# Tuning a nanobody against a Cu(I)-responsive regulator

The surface covered by this nanobody was a largely helical face of the Cu(I)-responsive transcriptional regulator from *Pseudohongiella nitratireducens*, with a mix of nonpolar and acidic side chains. All structures and binding effects here were computed, and only experiments could confirm them.

Target sequence: MSMINIGEAARQSGVSAKMLRHYEQIGLIEPATRSDSGYRLYTPAAISTLIFIRHARDLGFSTAQISDLLHLRNDPQRASSEVKSVAEDHLQELHEQQQRLTQMISMLQEMISQCPGGNNPDCAILKKIDSMEAS

Starting nanobody: QVQLQESGGGLVQAGGSLRLSCAASGSIFSFARLGWYRQAPGKQRELVAAILATRRTKYANSVKGRFTISRDNAANTVYLQMNSLKPEDTAVYYCNVPKIGVDGSKTDYWGQGTQVTVSS

The two are predicted to dock like this:
Amino acid sequence: MSMINIGEAARQSGVSAKMLRHYEQIGLIEPATRSDSGYRLYTPAAISTLIFIRHARDLGFSTAQISDLLHLRNDPQRASSEVKSVAEDHLQELHEQQQRLTQMISMLQEMISQCPGGNNPDCAILKKIDSMEAS
Amino acid sequence: QVQLQESGGGLVQAGGSLRLSCAASGSIFSFARLGWYRQAPGKQRELVAAILATRRTKYANSVKGRFTISRDNAANTVYLQMNSLKPEDTAVYYCNVPKIGVDGSKTDYWGQGTQVTVSS
């Protein structure tokens, strides 16, 4: 199998060299094999794994969820229900975030509608932010 | 590279309780799947409990409701609380940390094991 260095692995996977080292340091993946000169070496399978991690991060999966998905991906005895459960938990988190974003948008729209926007230093937005309850 | 040390085994009467601990050195625990396995004489090593990075848990049917796996990431330690012990729980208990290589390879790290003996 041909092996490539960390720079080329980053280029092919879209995962920066800094992030590759970070994933190794935090234990998400084991460190890559090293050459006799000490350089990290990556196989095509490694590139596939890095692309998977990047795609999972793009969907907003946490590092812990990505670790669970990696173990399931590597397990030929996996049950589809286990993968589905990880995805369903994540979807629920995204729905909760969506609700919080909707509330923030509504609050800002109201604040903006109440602010005249001129040169006056008195601003309903600043006063509202000063008086908001923590959520 | 990961070294695992189990403790807390021993002899206990049926119906009793034990708490196993497994301390890790040489690696970060926070994003690892952690497991307890056991092997009785003449039997294959079997999964007892696992706790995933998300803290989801899995248990063998024979121990559900009696055993609880937990983790303390700050202490690099995984625990197995064993209640209502039965003679059939007698085995050597092993701590396990599977690691996934970037190339998809799997490396299982094991402790040396701790003996649990349940007398009737």

Numbering runs sequentially along each chain, not by an antibody scheme. At the start, the binder's CDR1 loop lay against target I26, T63 and A64. CDR2 covered target A64 to D68 and reached E82, while CDR3 spanned target E30, H71 and a patch around Y42. Each trial edited the best design so far, called the parent.

## 1. K106R + Y109R

For the binder carrying K106R + Y109R, predicted association with the target was on par with the parent. CDR3 position 106 made no lasting contact as lysine or arginine. Replacing Y109 removed a hydrogen bond to target E30, and the arginine found no steady partner. Binder R56 gained a hydrogen bond to target S85, which may have offset the loss.

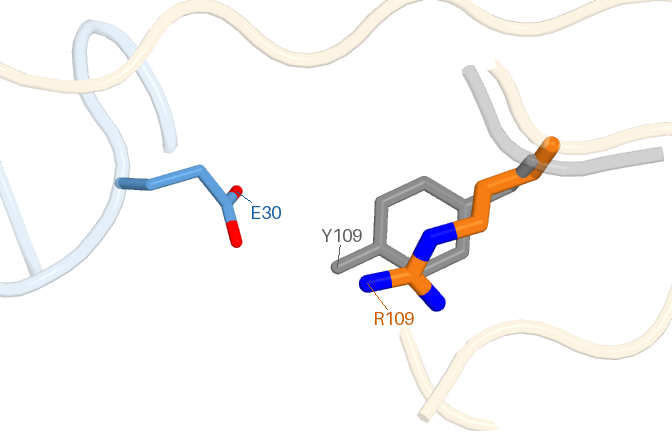
Y109R beside target E30, with the old side chain gray, the new one orange and target residues blue. Dashes in these pictures mark polar contacts in a single prediction; the text follows the consensus of the predictions, so the two can differ.

## 2. G101L + K106I

Binding-wise, the G101L + K106I variant was modelled as essentially unchanged. In CDR3, L101 rested against target E30, which glycine had only grazed, and I106 met target N74. Binder K99 gained a salt bridge to E30, while binder I100 traded target N74 for L70. The added contacts brought no clear benefit, and the parent stayed.

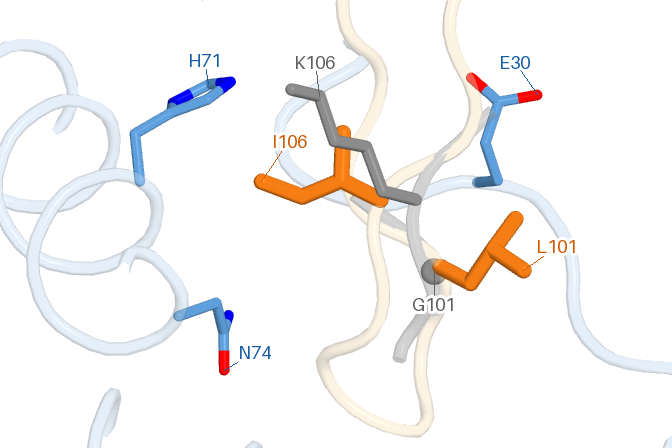
G101L + K106I with target E30, H71 and N74.

## 3. A53D + D103V

For A53D + D103V, the model expected binding to fall sharply, and it found no reliable placement for the binder. In the parent, A53 of CDR2 sat against target A64 and hydrogen-bonded through its backbone to D68, whereas D103 of CDR3 was peripheral. An aspartate so near target D68 could be repelled, although the edits were not tested separately.

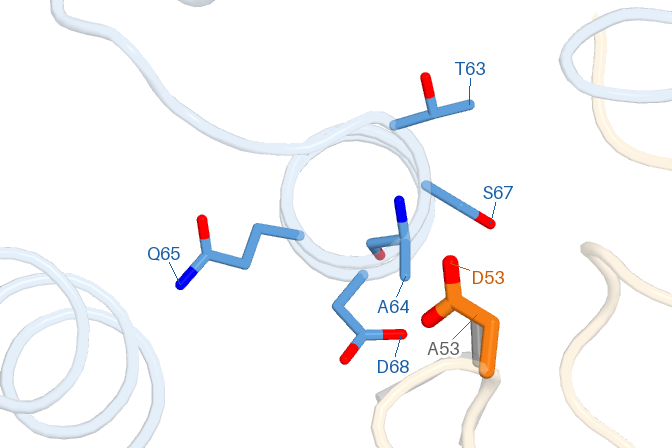
A53D laid onto the parent's pose, with target T63, A64, Q65, S67 and D68.

## 4. R33T + D103R

The computed call for R33T + D103R was that binding went down. Threonine in CDR1 kept the contact R33 had made with target H71, while R103 left the edge of the target's T43 to T49 region and brushed R73. The pose shifted, and binder P98 and I100 lost H71. That loosening of CDR3 may explain the decline, despite a new salt bridge from binder K58 to target D75.

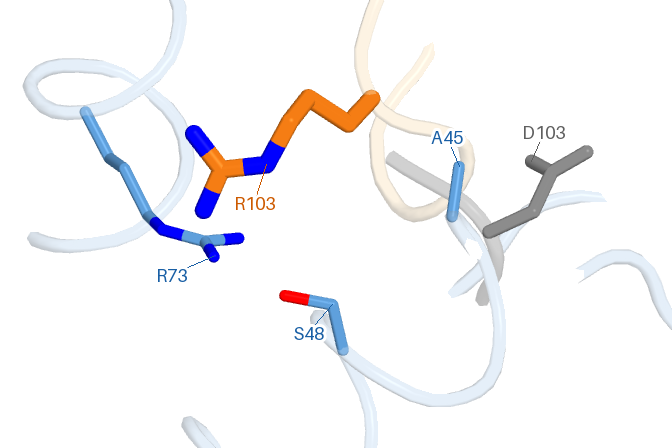
D103R with target A45, S48 and R73, the parent laid onto the new pose.

## 5. I28G + K58R

Under I28G + K58R, the interface was predicted to become stronger. CDR1 position 28 only skimmed the target before and after. In CDR2, K58 had formed a salt bridge with target E82, and arginine bridged both E82 and D75. Its broad guanidinium group suits neighboring carboxylates and offers a plausible explanation, though the glycine may have contributed. Both edits were carried forward.

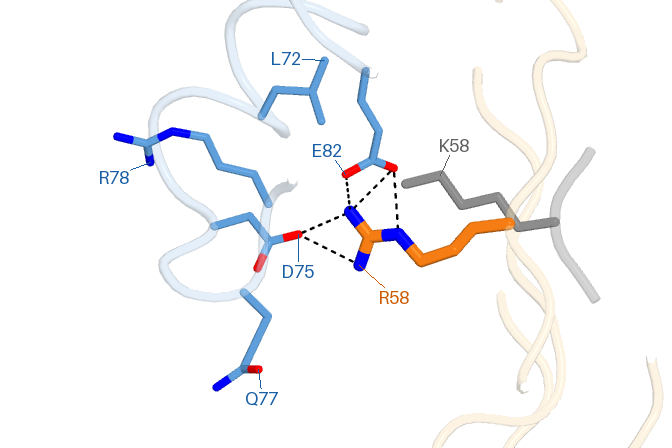
K58R with target L72, D75, Q77, R78 and E82.

## 6. G28L + T54P

G28L + T54P pushed predicted binding downward. L28 made no steady contact. In CDR2, T54 had lain against target A64, Q65 and D68, hydrogen-bonding to D68 through both backbone and side chain. Proline has neither an amide hydrogen nor a hydroxyl to donate, and it kept only the A64 contact. Neighboring binder L52 and A53 also lost packing, suggesting a disturbed loop.

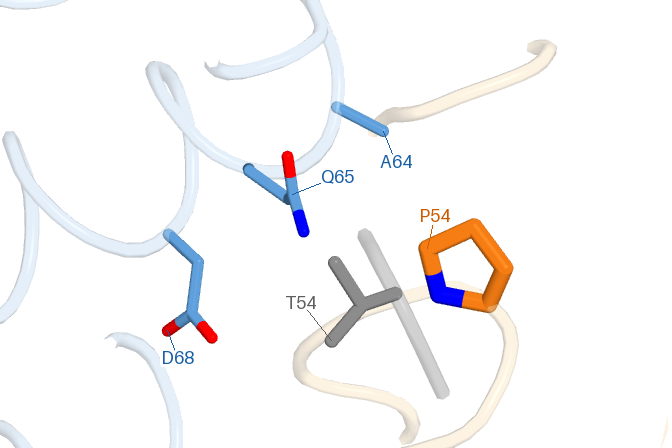
T54P with target A64, Q65 and D68.

## 7. K106A

With K106A, modelled association was level with the parent. Lysine and alanine each made only glancing contact with target N74, although the backbone of binder G104 gained a hydrogen bond to it. This CDR3 side chain appeared to matter little, and the edit was not kept.

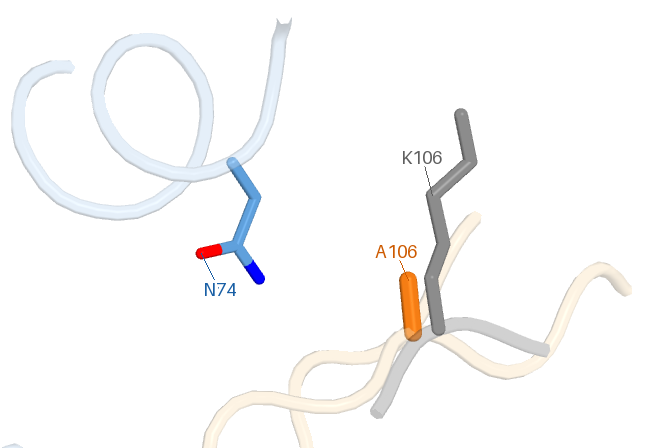
K106A beside target N74.

## 8. A53I + Y109K

The A53I + Y109K variant was severely impaired in predicted binding, with no dependable bound arrangement. Y109 had only brushed target E30 in this parent, whereas A53 sat directly against target A64. Isoleucine adds bulk without charge, so this result and trial 3 together suggest limited room at position 53. An effect of K109 could not be excluded.

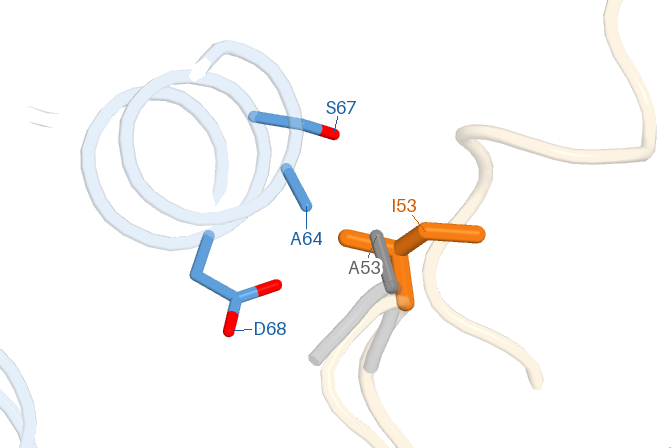
A53I with target A64, S67 and D68.

## 9. R58E

For R58E, the model expected binding to fall. The salt bridges to target D75 and E82 disappeared, and the new glutamate sat close to the like charge of E82. As a lone edit, this gave direct support for a charge preference at this CDR2 position.

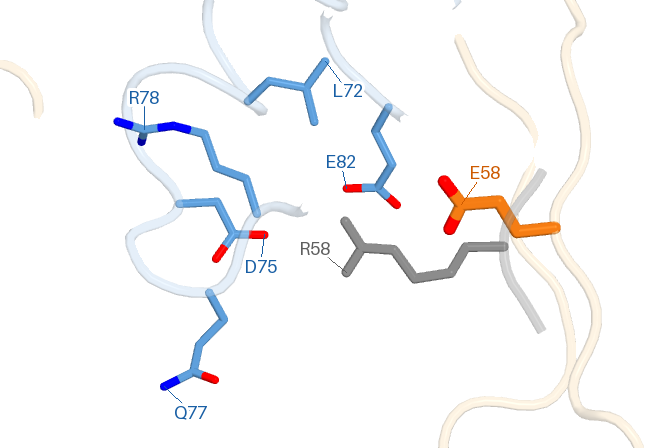
R58E with target L72, D75, Q77, R78 and E82.

## 10. T54R + D103H

The call for T54R + D103H was a large drop in computed binding. R54 kept the backbone hydrogen bond to target D68 but lost threonine's side-chain bond and packing there, and formed no salt bridge despite its charge. H103 remained peripheral. As in trial 6, losing the hydroxyl may have hurt, but the contacts did not fully explain so large a drop.

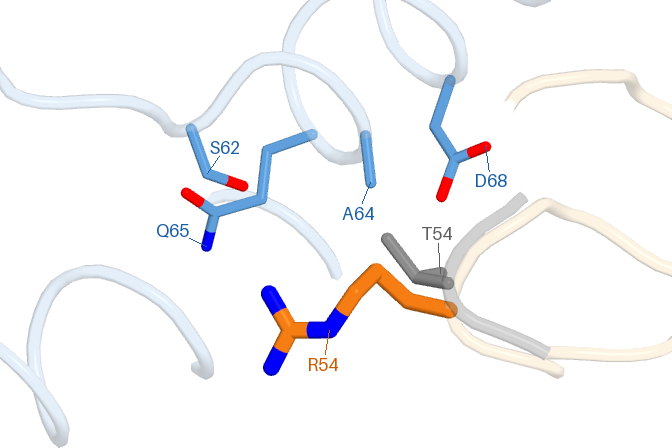
T54R with target S62, A64, Q65 and D68.

## 11. F31L

Under F31L, the modelled interface became stronger. In CDR1, leucine retained phenylalanine's contacts with target I26, T63 and A64 and the backbone hydrogen bond to S67, while adding packing against L28 and S67. The smaller, branched side chain probably fitted this partly nonpolar site better than a flat ring. The variant became the parent.

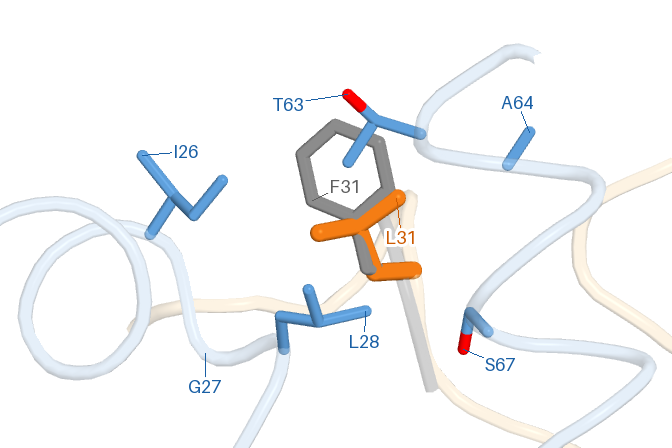
F31L with target I26, G27, L28, T63, A64 and S67.

## 12. S27R + D103E

S27R + D103E left predicted binding about where it was. CDR1 position 27 grazed target Q25 either way, and E103 stayed at the rim of the interface. Elsewhere, binder I100 gained target I29 and L70 but lost N74, and binder V102 lost T49. These exchanges may have balanced out, and neither edit was kept.

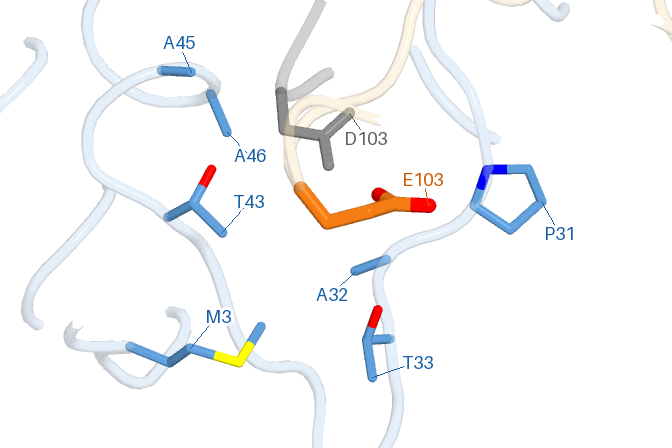
D103E with target M3, P31, A32, T33, T43, A45 and A46.

## 13. R58Y + V102A

For the binder carrying R58Y + V102A, predicted association was strongly disfavored relative to the parent. Y58 leaned against target E82 but could not replace the salt bridges. In CDR3, V102 had nestled among target I29, A32, Y42, A46, T49 and L50, whereas alanine reached only Y42. Binder R56 also lost target S85, V86 and D89. Both charge pairing and nonpolar burial suffered, so neither edit could be singled out.

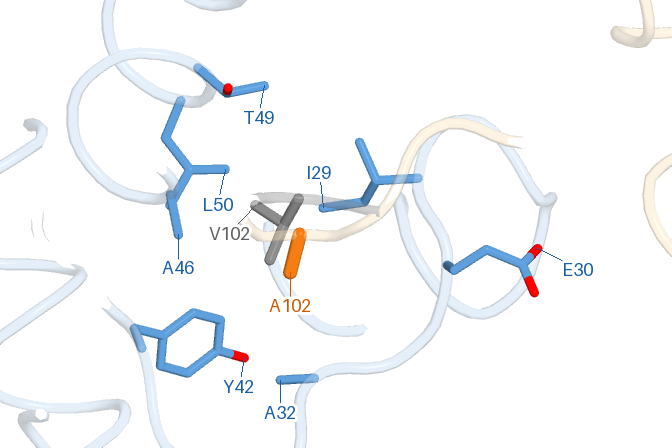
V102A with target I29, E30, A32, Y42, A46, T49 and L50.

## 14. L52D + A53D

Binding-wise, L52D + A53D was modelled as greatly impaired, and no trustworthy complex emerged. In the parent, L52 lay against target D68 and the A53 backbone hydrogen-bonded to it. Placing carboxylates at both CDR2 positions probably caused repulsion, perhaps with crowding at 53 as well.

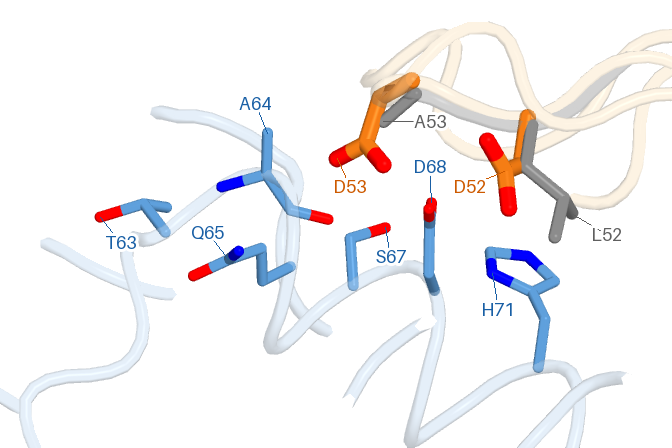
L52D + A53D laid onto the parent's pose, with target T63, A64, Q65, S67, D68 and H71.

## 15. L31Q

For L31Q, the model expected binding to fall. Glutamine made new hydrogen bonds to target T63 and the A64 backbone, but gave up leucine's packing against I26, L28, A64 and S67. Polar groups must shed water to bond at an interface, and here the new bonds apparently did not repay the lost nonpolar contact.

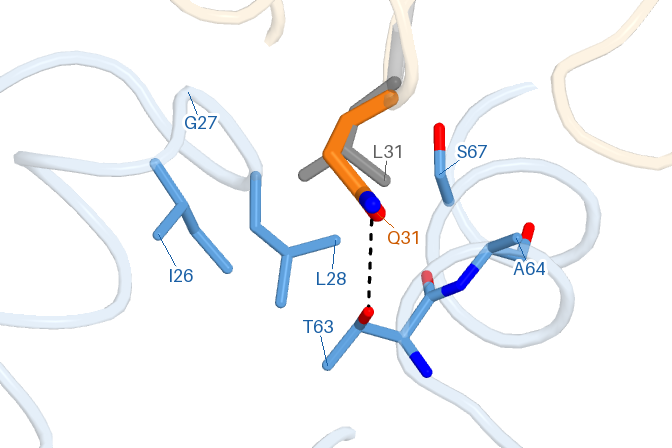
L31Q with target I26, G27, L28, T63, A64 and S67.

## 16. P98E + G101L

The computed call for P98E + G101L was that binding went up. In CDR3, P98 had only grazed target H71 in this parent, whereas glutamate lay against it and formed a hydrogen bond. L101 covered target E30, and binder K99 gained a salt bridge there. G101L had made the same contacts in trial 2 without a clear gain, which points toward E98, though the parent and accompanying edit differed. Both edits were kept.

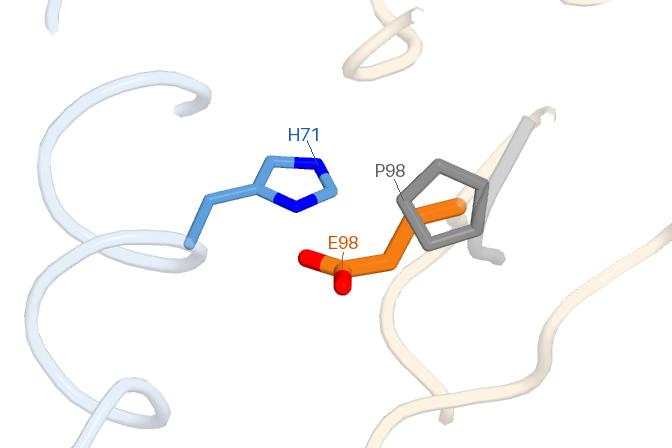
P98E beside target H71.

## The resulting design

The best design overall carried I28G + F31L + K58R + P98E + G101L. Its predicted binding was far better than that of the starting nanobody, and its interface was modelled with confidence.

Final nanobody: QVQLQESGGGLVQAGGSLRLSCAASGSGFSLARLGWYRQAPGKQRELVAAILATRRTRYANSVKGRFTISRDNAANTVYLQMNSLKPEDTAVYYCNVEKILVDGSKTDYWGQGTQVTVSS

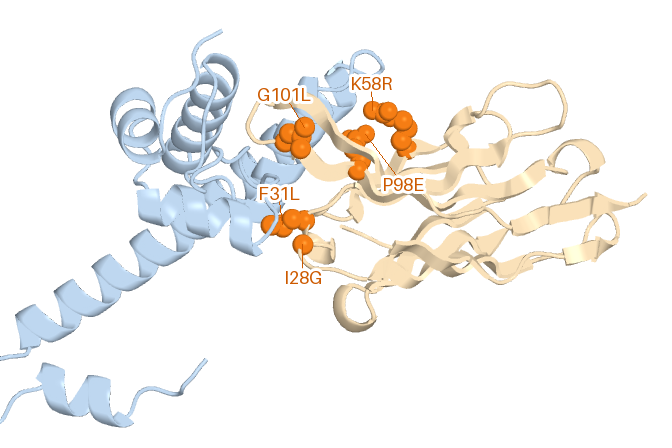
The whole final complex, with the target pale blue, the binder pale orange and side chains that differ from the start as orange spheres.

## What this target wants from a binder

The predictions favored nonpolar side chains at binder positions 31 and 102. Leucine at 31 suited the site around target I26 and L28 better than phenylalanine or glutamine. Valine at 102 filled the patch around target I29, Y42 and L50, although its importance was never tested alone.

Along the helix bearing target D68, they favored retaining L52, a small A53 and the hydrogen-bonding T54. Farther along, they favored positive charge at binder 58, with arginine spanning target D75 and E82, supported by binder R56 near S85 and D89. In CDR3, the preferred combination put glutamate at 98 against target H71, with K99, the I100 backbone and L101 engaging target E30. Position 106 tolerated varied side chains.

The predictions argued against acidic residues facing target D68 or E82, bulk at 53, proline or arginine at 54, and shrinking 102. Apart from the results at 31 and the charge reversal at 58, these preferences were inferred from contacts and paired edits and remain less certain.